# Shaping a minibinder's interface with a bacterial SMI1-KNR4 cell-wall protein

Target, a bacterial SMI1-KNR4 cell-wall protein: MEDVIQYILETNGPDETPPELPDEQLLARIEKEHGIQLPAGLREFLLCVGDVERGRLEPVTVTDEDRHTYLPELMEIAWDQGVPRDLIVLCEDEGDFYLVGPDGAVVLWRCIGEGGLTEDRWESVWDWARDEWLRL

Starting minibinder, 89 residues: GKIEEIKEIKRRFFQAVRNINDERVEEVFEELYEILGEVSPELAEEFKELVKKYEPGDFEDVKVKRRVRRELHPLQKEALKKLEERLNQ

Predicted starting complex, target first:
Amino acid sequence: MEDVIQYILETNGPDETPPELPDEQLLARIEKEHGIQLPAGLREFLLCVGDVERGRLEPVTVTDEDRHTYLPELMEIAWDQGVPRDLIVLCEDEGDFYLVGPDGAVVLWRCIGEGGLTEDRWESVWDWARDEWLRL
Amino acid sequence: GKIEEIKEIKRRFFQAVRNINDERVEEVFEELYEILGEVSPELAEEFKELVKKYEPGDFEDVKVKRRVRRELHPLQKEALKKLEERLNQ
């Protein structure tokens, strides 16, 4: 976590307007309205860096329904692909999904080919953010 | 190879879907029509019928952009299914 936040503070994002940072009340409303339960690691990620854009991968956002990264929209797409209901989208990558499970680990879902979950795993959202999102 | 061709079609498709949020939506729709046509002529025609109801100025409205992305969900699912079928041939 600290290394991710330090990198973000030391670098600049794109010249575009970033999304807004969510608060706990918005996250609770999203959970209720869309029938999802955010794992604690994903909740913390959204509260801390849910307004941050960096690099090619674009993690989910919750503050702007217009963005292609909008978490409730991506959940609907993931469910249509057969993603289990207890896995929550962390990031979409060209139809593939990084998903957070109830244990807080991140796994990868492929949309074609063998399909479904691969053997890829990050032990936490912050491990994923360091090693896959930002590749520190 | 066959796998690389399918990966390129998938890449182009999802990049185009992301660009629906862009001000250049007409270019994006032309690109989507071409990409879907490479997957299936029926899907390209379904897309054409889907977007027929929208006027050029409608895409200044965020609700319209969101609706188009949602209306694309069945087409995305079917396109992925057809690409998967090509892998198994």
């Amino acid at each position: 976590m600290e290394d991710v936040i330090q990198y973000i503070l030391e670098t600049n994002g794109p010249d575009e307007t970033p999304p807004e940072l969510p608060d706990e009340q918005l996250l609770a409303r999203i959970e209720k309205e869309h029938g999802i339960q955010l794992p604690a690691g994903l909740r913390e990620f959204l509260l801390c860096v849910g307004d941050v854009e960096r690099g090619r991968l674009e993690p989910v956002t919750v503050t702007d329904e217009d963005r292609h990264t909008y978490l409730p929209e991506l959940m609907e797409i993931a469910w249509d692909q057969g993603v289990p209901r207890d896995l929550i989208v962390l990031c979409e990558d060209e139809g593939d999904f990084y998903l957070v499970g109830p244990d807080g680990a991140v796994v990868l879902w492929r949309c074609i080919g063998e399909g479904g979950l691969t053997e890829d795993r990050w032990e936490s959202v912050w491990d994923w953010a360091r090693d896959e999102w930002l590749r520190l | 190879g066959k796998i690389e061709e399918i990966k390129e079609i998938k890449r182009r498709f999802f990049q185009a879907v992301r660009n629906i949020n862009d001000e250049r939506v007409e270019e994006v729709f032309e690109e989507l029509y071409e990409i879907l046509g490479e997957v299936s002529p029926e899907l390209a025609e379904e897309f054409k019928e889907l977007v027929k109801k929208y006027e050029p100025g409608d895409f200044e409205d965020v609700k319209v952009k969101r609706r188009v992305r949602r209306e694309l969900h069945p087409l995305q699912k079917e396109a992925l299914k057809k690409l998967e079928e090509r892998l198994n041939q």

All structures and binding outcomes here were estimated by computation, and none was measured.

## The site

The site on the target was largely acidic. It included a loop bearing Glu65, Asp66 and His68, a helical stretch from Glu73 to Gln81, and further loops bearing Glu58, Glu94, Gly95 and the nonpolar Cys111 and Ile112. The binder met it mainly with helix 1 (including Lys10, Phe14 and Arg18) and helix 5 (including Val62, Arg66, Arg69, His73 and Leu80).

Each variant was made from the running best, initially the starting design, and compared with it. Below, target residues are identified as such, and all others belong to the binder.

## The acidic loop and the adjoining helix

Variant 1 combined Arg18Tyr and Arg69Ile. Arg18 had formed a salt bridge with target Glu58 and rested against target His68. Arg69 had paired with target Glu73 and hydrogen-bonded to the backbone of target Asp66. Predicted affinity for the target worsened sharply. No reliable bound structure emerged, plausibly because both replacements took a positive charge away from an acidic partner.

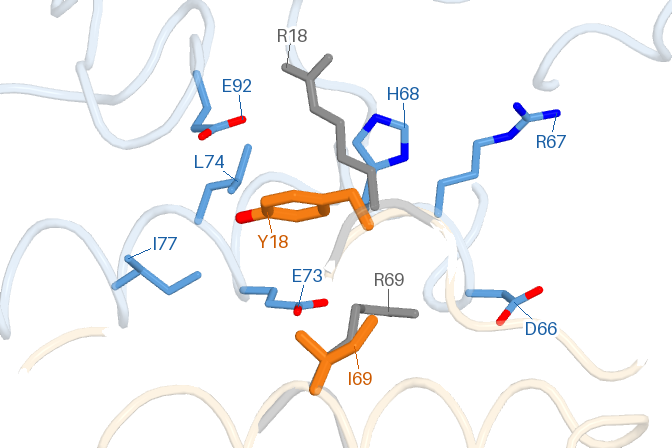
Arg18Tyr and Arg69Ile overlaid on the earlier pose, with old side chains gray, new ones orange and target residues, including Asp66, His68 and Glu73, blue. Each close-up shows one of several predicted models, with close polar atoms joined by dashes; some don't hold up in repeat predictions, and the text doesn't count them.

Variant 2 carried Arg66Gln and Lys77Glu on helix 5. Arg66 had formed a salt bridge with target Glu65, while Lys77 had only grazed target Asp80. Under these replacements, predicted binding was better, and the variant became the running best. Gln66 hydrogen-bonded to the backbone of target Glu65 and lay against target Glu73, and Glu77 hydrogen-bonded to target Gln81. The binder also shifted: Arg70 gained a salt bridge with target Asp80 and His73 a hydrogen bond to target Gln81, while Lys10, Arg11 and Leu80 lost contacts with target Asp96, Glu94 and Cys111, respectively. Closer seating along the target's helix may have outweighed those losses.

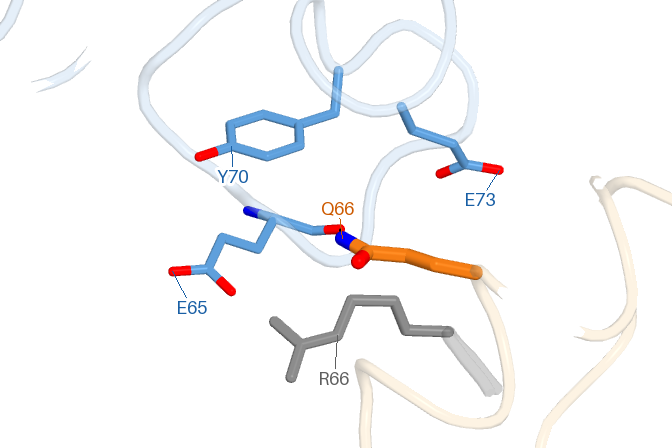
Arg66Gln beside target Glu65, Tyr70 and Glu73.

Variant 3 brought together Phe47Leu, Gln66Arg and His73Tyr. Phe47, in helix 3, had made no lasting target contact, Gln66 had met target Glu65 and Glu73, and His73 had touched target Ile77 and bonded to target Gln81. The set was likely a major setback for computed binding. The binder could not be placed with confidence. Since the starting design had accommodated Arg66, suspicion fell more on tyrosine's fit at position 73 or on altered packing within the binder.

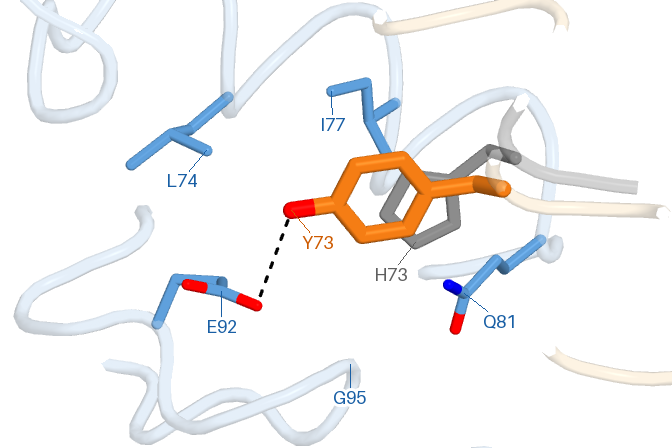
His73Tyr among target Ile77, Gln81, Glu92 and Gly95.

Variant 4 introduced Val62Ala, Lys65Ser and Leu80Val along helix 5. Val62 had leaned on target Glu65 and Asp66, Lys65 had formed a salt bridge with that aspartate, and Leu80 had touched target Ile112. Modelled affinity fell steeply, and no dependable pose was found. All three side chains became shorter, which may have loosened both ends of the helix's contact surface.

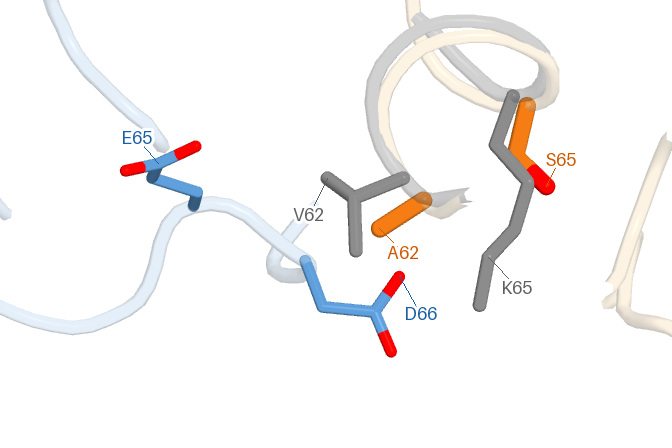
Val62Ala and Lys65Ser overlaid on the earlier pose near target Glu65 and Asp66.

Variant 5 combined Phe14Leu, Arg69Ala and Arg70Gln. Phe14 had covered target Glu94 and Gly95, Arg69 had paired with target Glu73, and Arg70 had formed salt bridges with target Glu76 and Asp80. With these changes, predicted binding was far worse. The complex was left uncertain, and the lost ring could not be separated from the lost charges as a cause.

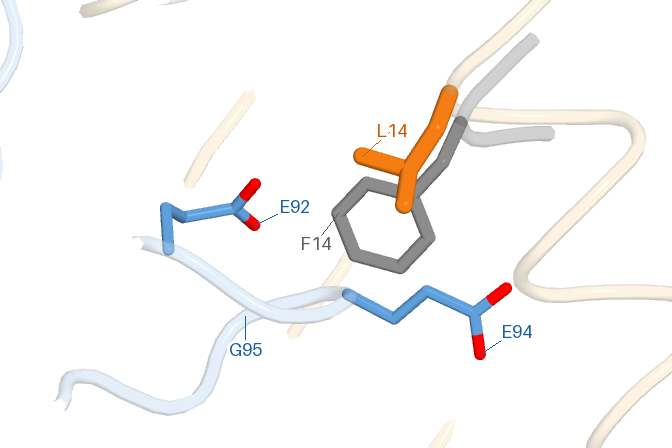
Phe14Leu overlaid on the earlier pose near target Glu92, Glu94 and Gly95.

Variant 6 paired Val62Ser with Arg70His. Val62 had rested on target Glu65 and Asp66, and Arg70 had reached across target Glu76, Ile77 and Asp80. The pair was predicted to be a large setback. No trustworthy pose resulted, so there were no new contacts to explain the loss.

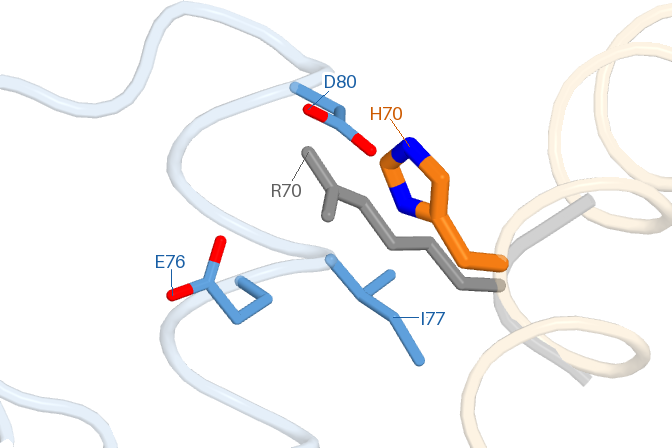
Arg70His overlaid on the earlier pose near target Glu76, Ile77 and Asp80.

Variant 7 carried Arg69Phe and Glu84Asp. Arg69 had paired with target Glu73, while Glu84, farther along helix 5, had touched target Ile112 and hydrogen-bonded to the backbone of target Gly113. Expected affinity worsened greatly, with no convincing bound arrangement. A phenyl ring cannot supply a salt bridge, a plausible cause, although the shorter aspartate may have contributed.

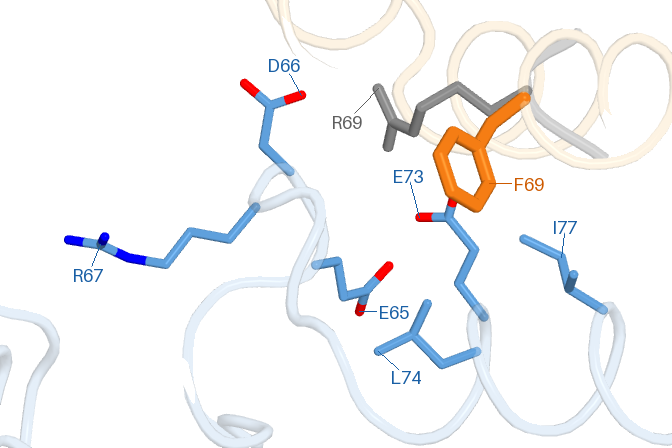
Arg69Phe overlaid on the earlier pose near target Asp66, Glu73 and Ile77.

## The loops around the rim

Variant 8 introduced Arg18Lys, Val62Ser and Glu77Val. Arg18 had formed salt bridges with target Glu58 and Glu92, Val62 had lain on target Glu65 and Asp66, and Glu77 had bonded to target Gln81. Under this combination, predicted binding was far better, and all three replacements entered the running best. Lys18 kept target Glu58 and His68 but let go of target Glu92. Ser62 hydrogen-bonded to target Asp66, and Val77 lightly brushed target Gln81, Cys111 and Ile112. Arg69 also regained its backbone bond to target Asp66 and its packing against target Glu73. A small hydroxyl side chain may have suited the acidic loop, but Val62Ser had also been in variant 6, so the accompanying changes apparently mattered.

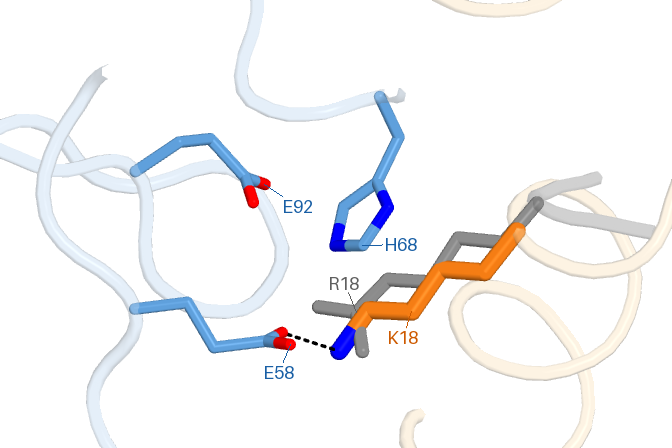
Arg18Lys beside target Glu58, His68 and Glu92.

Variant 9 paired Lys18Leu with Lys81Gln. Lys18 had engaged target Glu58 and His68, whereas Lys81 had just reached target Ile112. This was likely a severe setback for modelled binding. No clear pose remained, perhaps because leucine could not replace the salt bridge, though each replacement removed a positive charge.

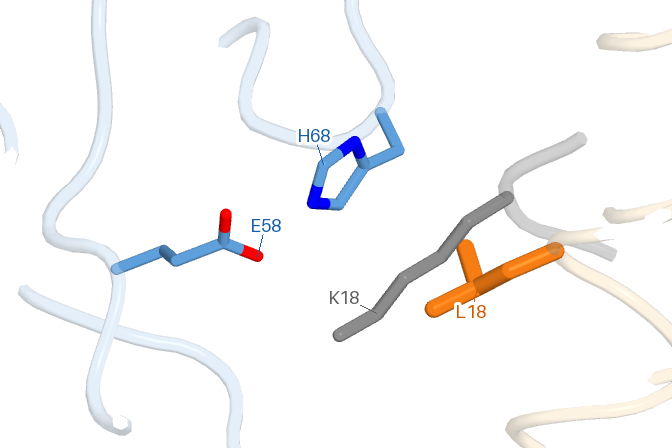
Lys18Leu beside target Glu58 and His68.

Variant 10 carried Glu84Trp alone. By then, Glu84 had only faint contact with target Ile112 and Gly113. Predicted affinity dropped sharply, and the binder's placement became unreliable. Such faint contacts hardly explained the result; the bulky indole may have lacked room beside that loop.

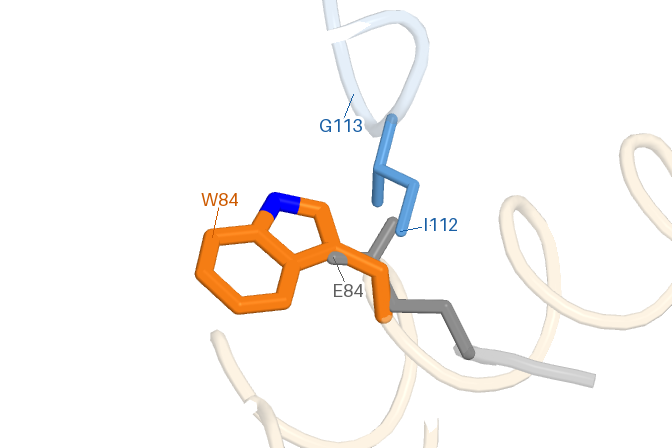
Glu84Trp beside target Ile112 and Gly113.

Variant 11 combined Lys10Glu and Lys18Arg. Lys10 had lain against target Glu94, and Lys18 had paired with target Glu58. Under these replacements, computed binding was much worse, and no credible complex emerged. Earlier designs had accommodated Arg18, so repulsion between Glu10 and the target's acidic loop around Glu94 seemed the likelier cause.

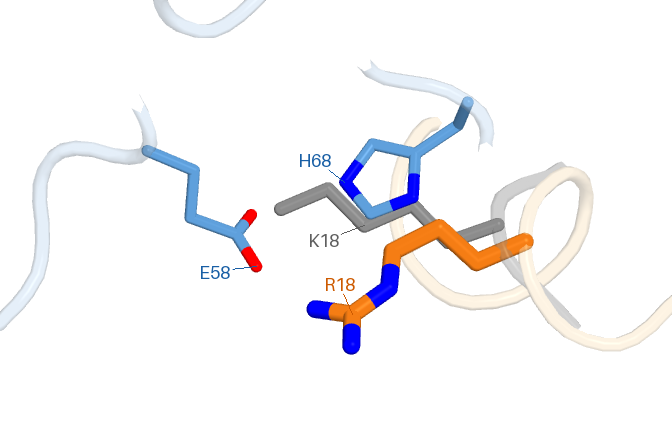
Lys18Arg overlaid on the earlier pose near target Glu58 and His68.

Variant 12 introduced Ser62Arg and Gln66Asn. Ser62 had hydrogen-bonded to target Asp66, and Gln66 to the backbone of target Glu65. The pair was predicted to be a major setback. Arg62 formed a salt bridge with target Glu65, but both hydrogen bonds disappeared and Arg69 lost its hold on target Glu73. Lys10 gained a salt bridge with target Asp96 while approaching the like charge of target Arg110. The new charge pairs apparently could not make up for the disrupted network along helix 5.

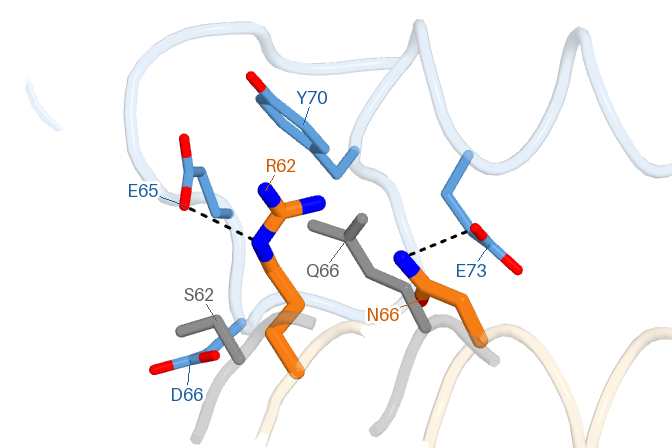
Gln66Asn and Ser62Arg beside target Glu65, Asp66, Tyr70 and Glu73.

Variant 13 carried Arg69Ile and Leu80Arg. Arg69 had linked target Asp66, His68 and Glu73, and Leu80 had rested on target Ile112. Modelled affinity worsened greatly, leaving no dependable pose. Either mismatch could have been responsible: a hydrocarbon facing an acid, or a charge facing a hydrocarbon.

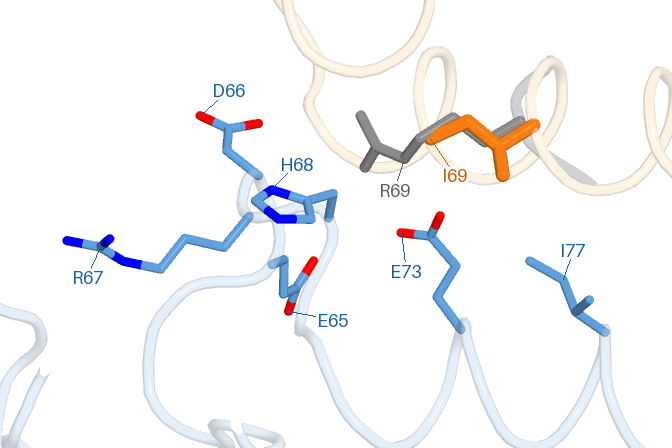
Arg69Ile overlaid on the earlier pose near target Asp66, His68 and Glu73.

## The surface around target Ile77

Variant 14 carried His73Phe alone. His73 had lain against target Ile77 and Gln81, hydrogen-bonding to the latter. Under His73Phe, predicted binding was better, and this became the running best. The ring gave up the hydrogen bond but kept both neighbours and also reached target Glu92, Gly95, Phe97 and Cys111, while Val77 settled against that cysteine. Broader coverage of this partly nonpolar patch was probably worth more than the bond. Tyrosine, tried here in variant 3, differs only by a hydroxyl, but had come with other changes.

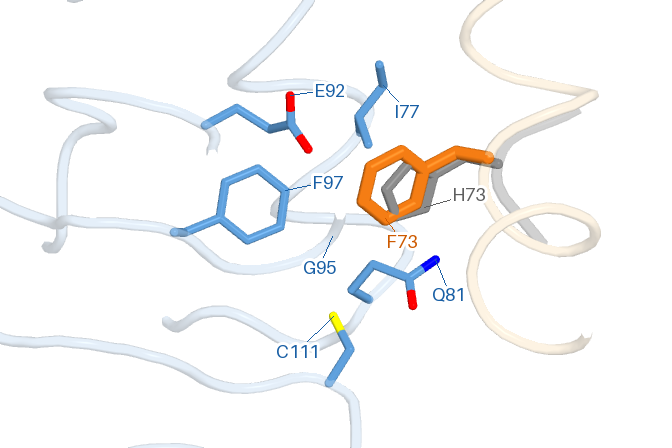
His73Phe among target Ile77, Gln81, Phe97 and Cys111.

Variant 15 paired Phe13Leu with Arg70His. Phe13, in helix 1, had no persistent target contact, and Arg70 had formed salt bridges with target Glu76 and Asp80. The pair was likely an improvement in computed binding, and both were carried forward. His70 lay against target Glu76, Ile77 and Asp80 and hydrogen-bonded to the aspartate, while Leu13 stayed out of the interface. A compact polar ring may have fitted well here, but given variant 6, any benefit seemed to depend on the surrounding sequence, and Leu13 could have acted indirectly.

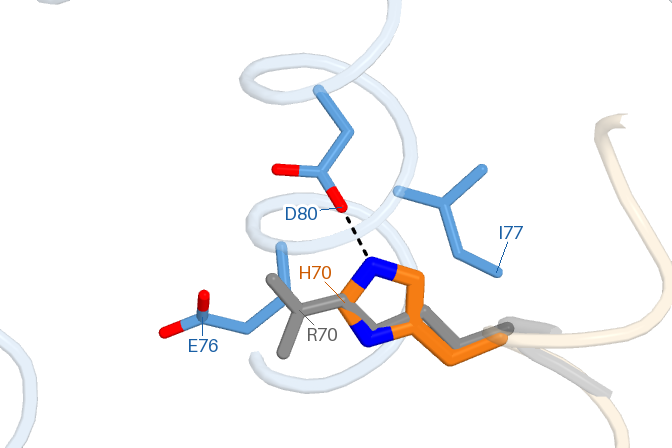
Arg70His beside target Glu76, Ile77 and Asp80.

## Helix 1 and the margins of the interface

Variant 16 combined Lys10Arg and Phe14Ile. Lys10 had touched target Glu94, and Phe14 had covered target Glu94 and Gly95. Predicted affinity for the target worsened. Arg10 made a salt bridge with target Glu94, but Ile14 no longer reached target Gly95. A flat ring may lie on the exposed backbone of a glycine better than a branched side chain does.

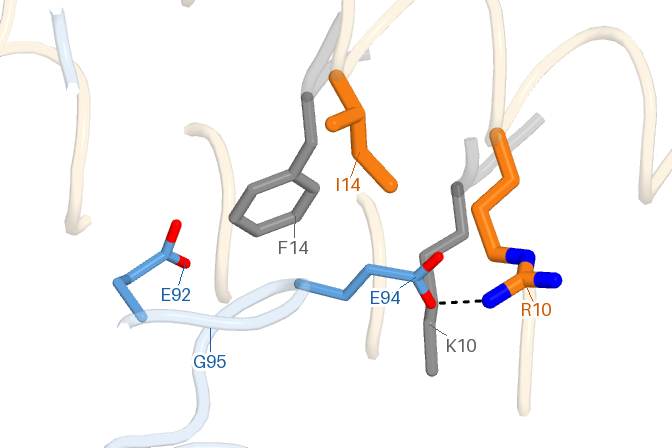
Phe14Ile and Lys10Arg beside target Glu92, Glu94 and Gly95.

Variant 17 introduced Lys10Ile, Lys18Gly and Leu80Val. Lys10 had met target Glu94, Lys18 target Glu58 and His68, and Leu80 target Ile112. With these replacements, modelled binding was far worse. The binder adopted a different pose, in which Ile10 and Gly18 made no sustained contact and Val80 touched target Gly113. Losing both lysines may have released helix 1 from the acidic surface.

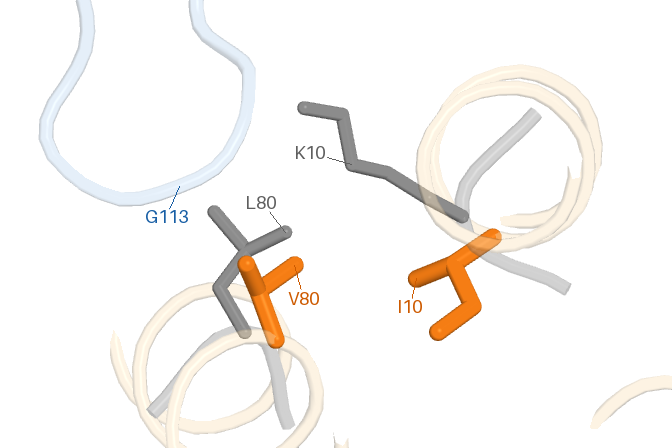
Leu80Val and Lys10Ile with target Gly113, the old binder overlaid on the new pose.

Variant 18 carried Ile6Val and Pro74Asn. Ile6, in helix 1, had no regular target partner, and Pro74, in helix 5, had skimmed target Gln81. For predicted binding this was likely a wash, and the running best stood. Val6 remained uninvolved, and Asn74 hydrogen-bonded to target Gln81. Such a bond may gain little when it merely replaces bonds to water.

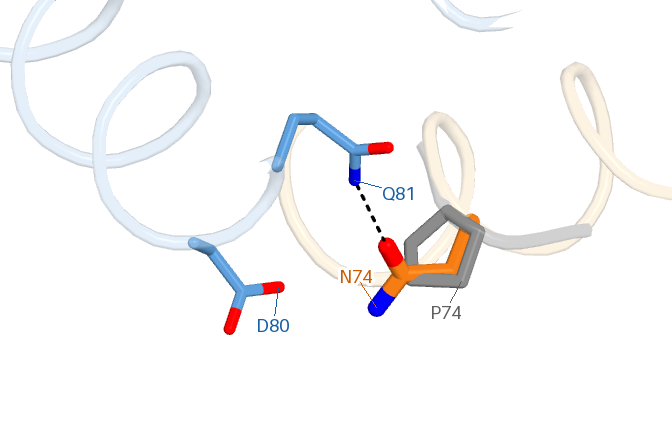
Pro74Asn beside target Asp80 and Gln81.

Variant 19 combined Phe14Gln, Lys18Tyr and Arg69Leu. Phe14 had lain over target Glu94 and Gly95, while Lys18 and Arg69 had paired with target Glu58 and Glu73, respectively. Expected affinity fell steeply, and no reliable complex was obtained. Removing the ring at position 14 and both charges probably weakened the contacts of both helices.

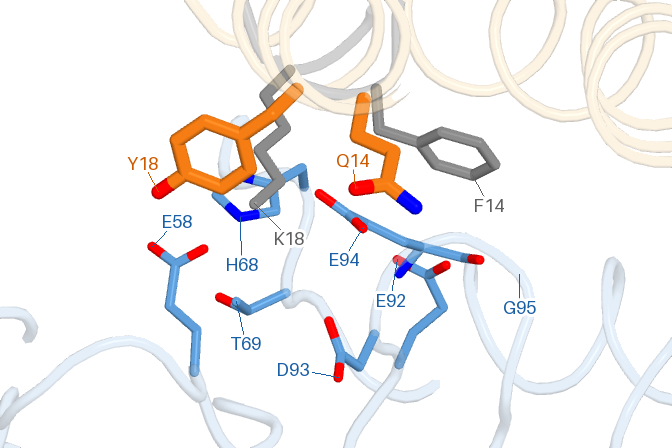
Lys18Tyr and Phe14Gln overlaid on the earlier pose near target Glu58, His68, Glu94 and Gly95.

## The whole interface

The best design overall was variant 15, predicted to bind far better than the start. It differed from the start by Phe13Leu, Arg18Lys, Val62Ser, Arg66Gln, Arg70His, His73Phe and Lys77Val.

Final sequence: GKIEEIKEIKRRLFQAVKNINDERVEEVFEELYEILGEVSPELAEEFKELVKKYEPGDFEDSKVKQRVRHELFPLQVEALKKLEERLNQ

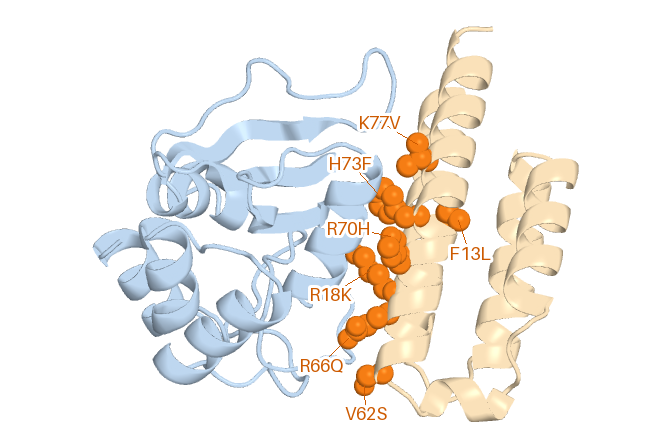
The final complex, with the target pale blue, the binder pale orange and the side chains that differ from the start as orange spheres.

The predictions favored positive charges in particular places: Lys18 facing target Glu58, Arg69 between target Glu73 and the target's Asp66 backbone, and, on thinner evidence, Lys65 beside target Asp66. Every variant that removed one of these charges was predicted to bind far worse, though always alongside other replacements. Elsewhere along the acidic surface, the best design used uncharged hydrogen-bonding side chains: Ser62, Gln66 and His70.

They also favored phenylalanine at position 73, against target Ile77, Phe97 and Cys111, the only gain traced to a single replacement. Phe14 over target Glu94 and Gly95, and the nonpolar Val77 and Leu80 by target Cys111 and Ile112, completed the packing.

The predictions argued against tryptophan at position 84 and, less directly, against an acid at position 10, loss of the ring at 14, and a shorter or charged side chain at 80. An added salt bridge or hydrogen bond was no guarantee of better predicted binding, especially when existing contacts were lost with it.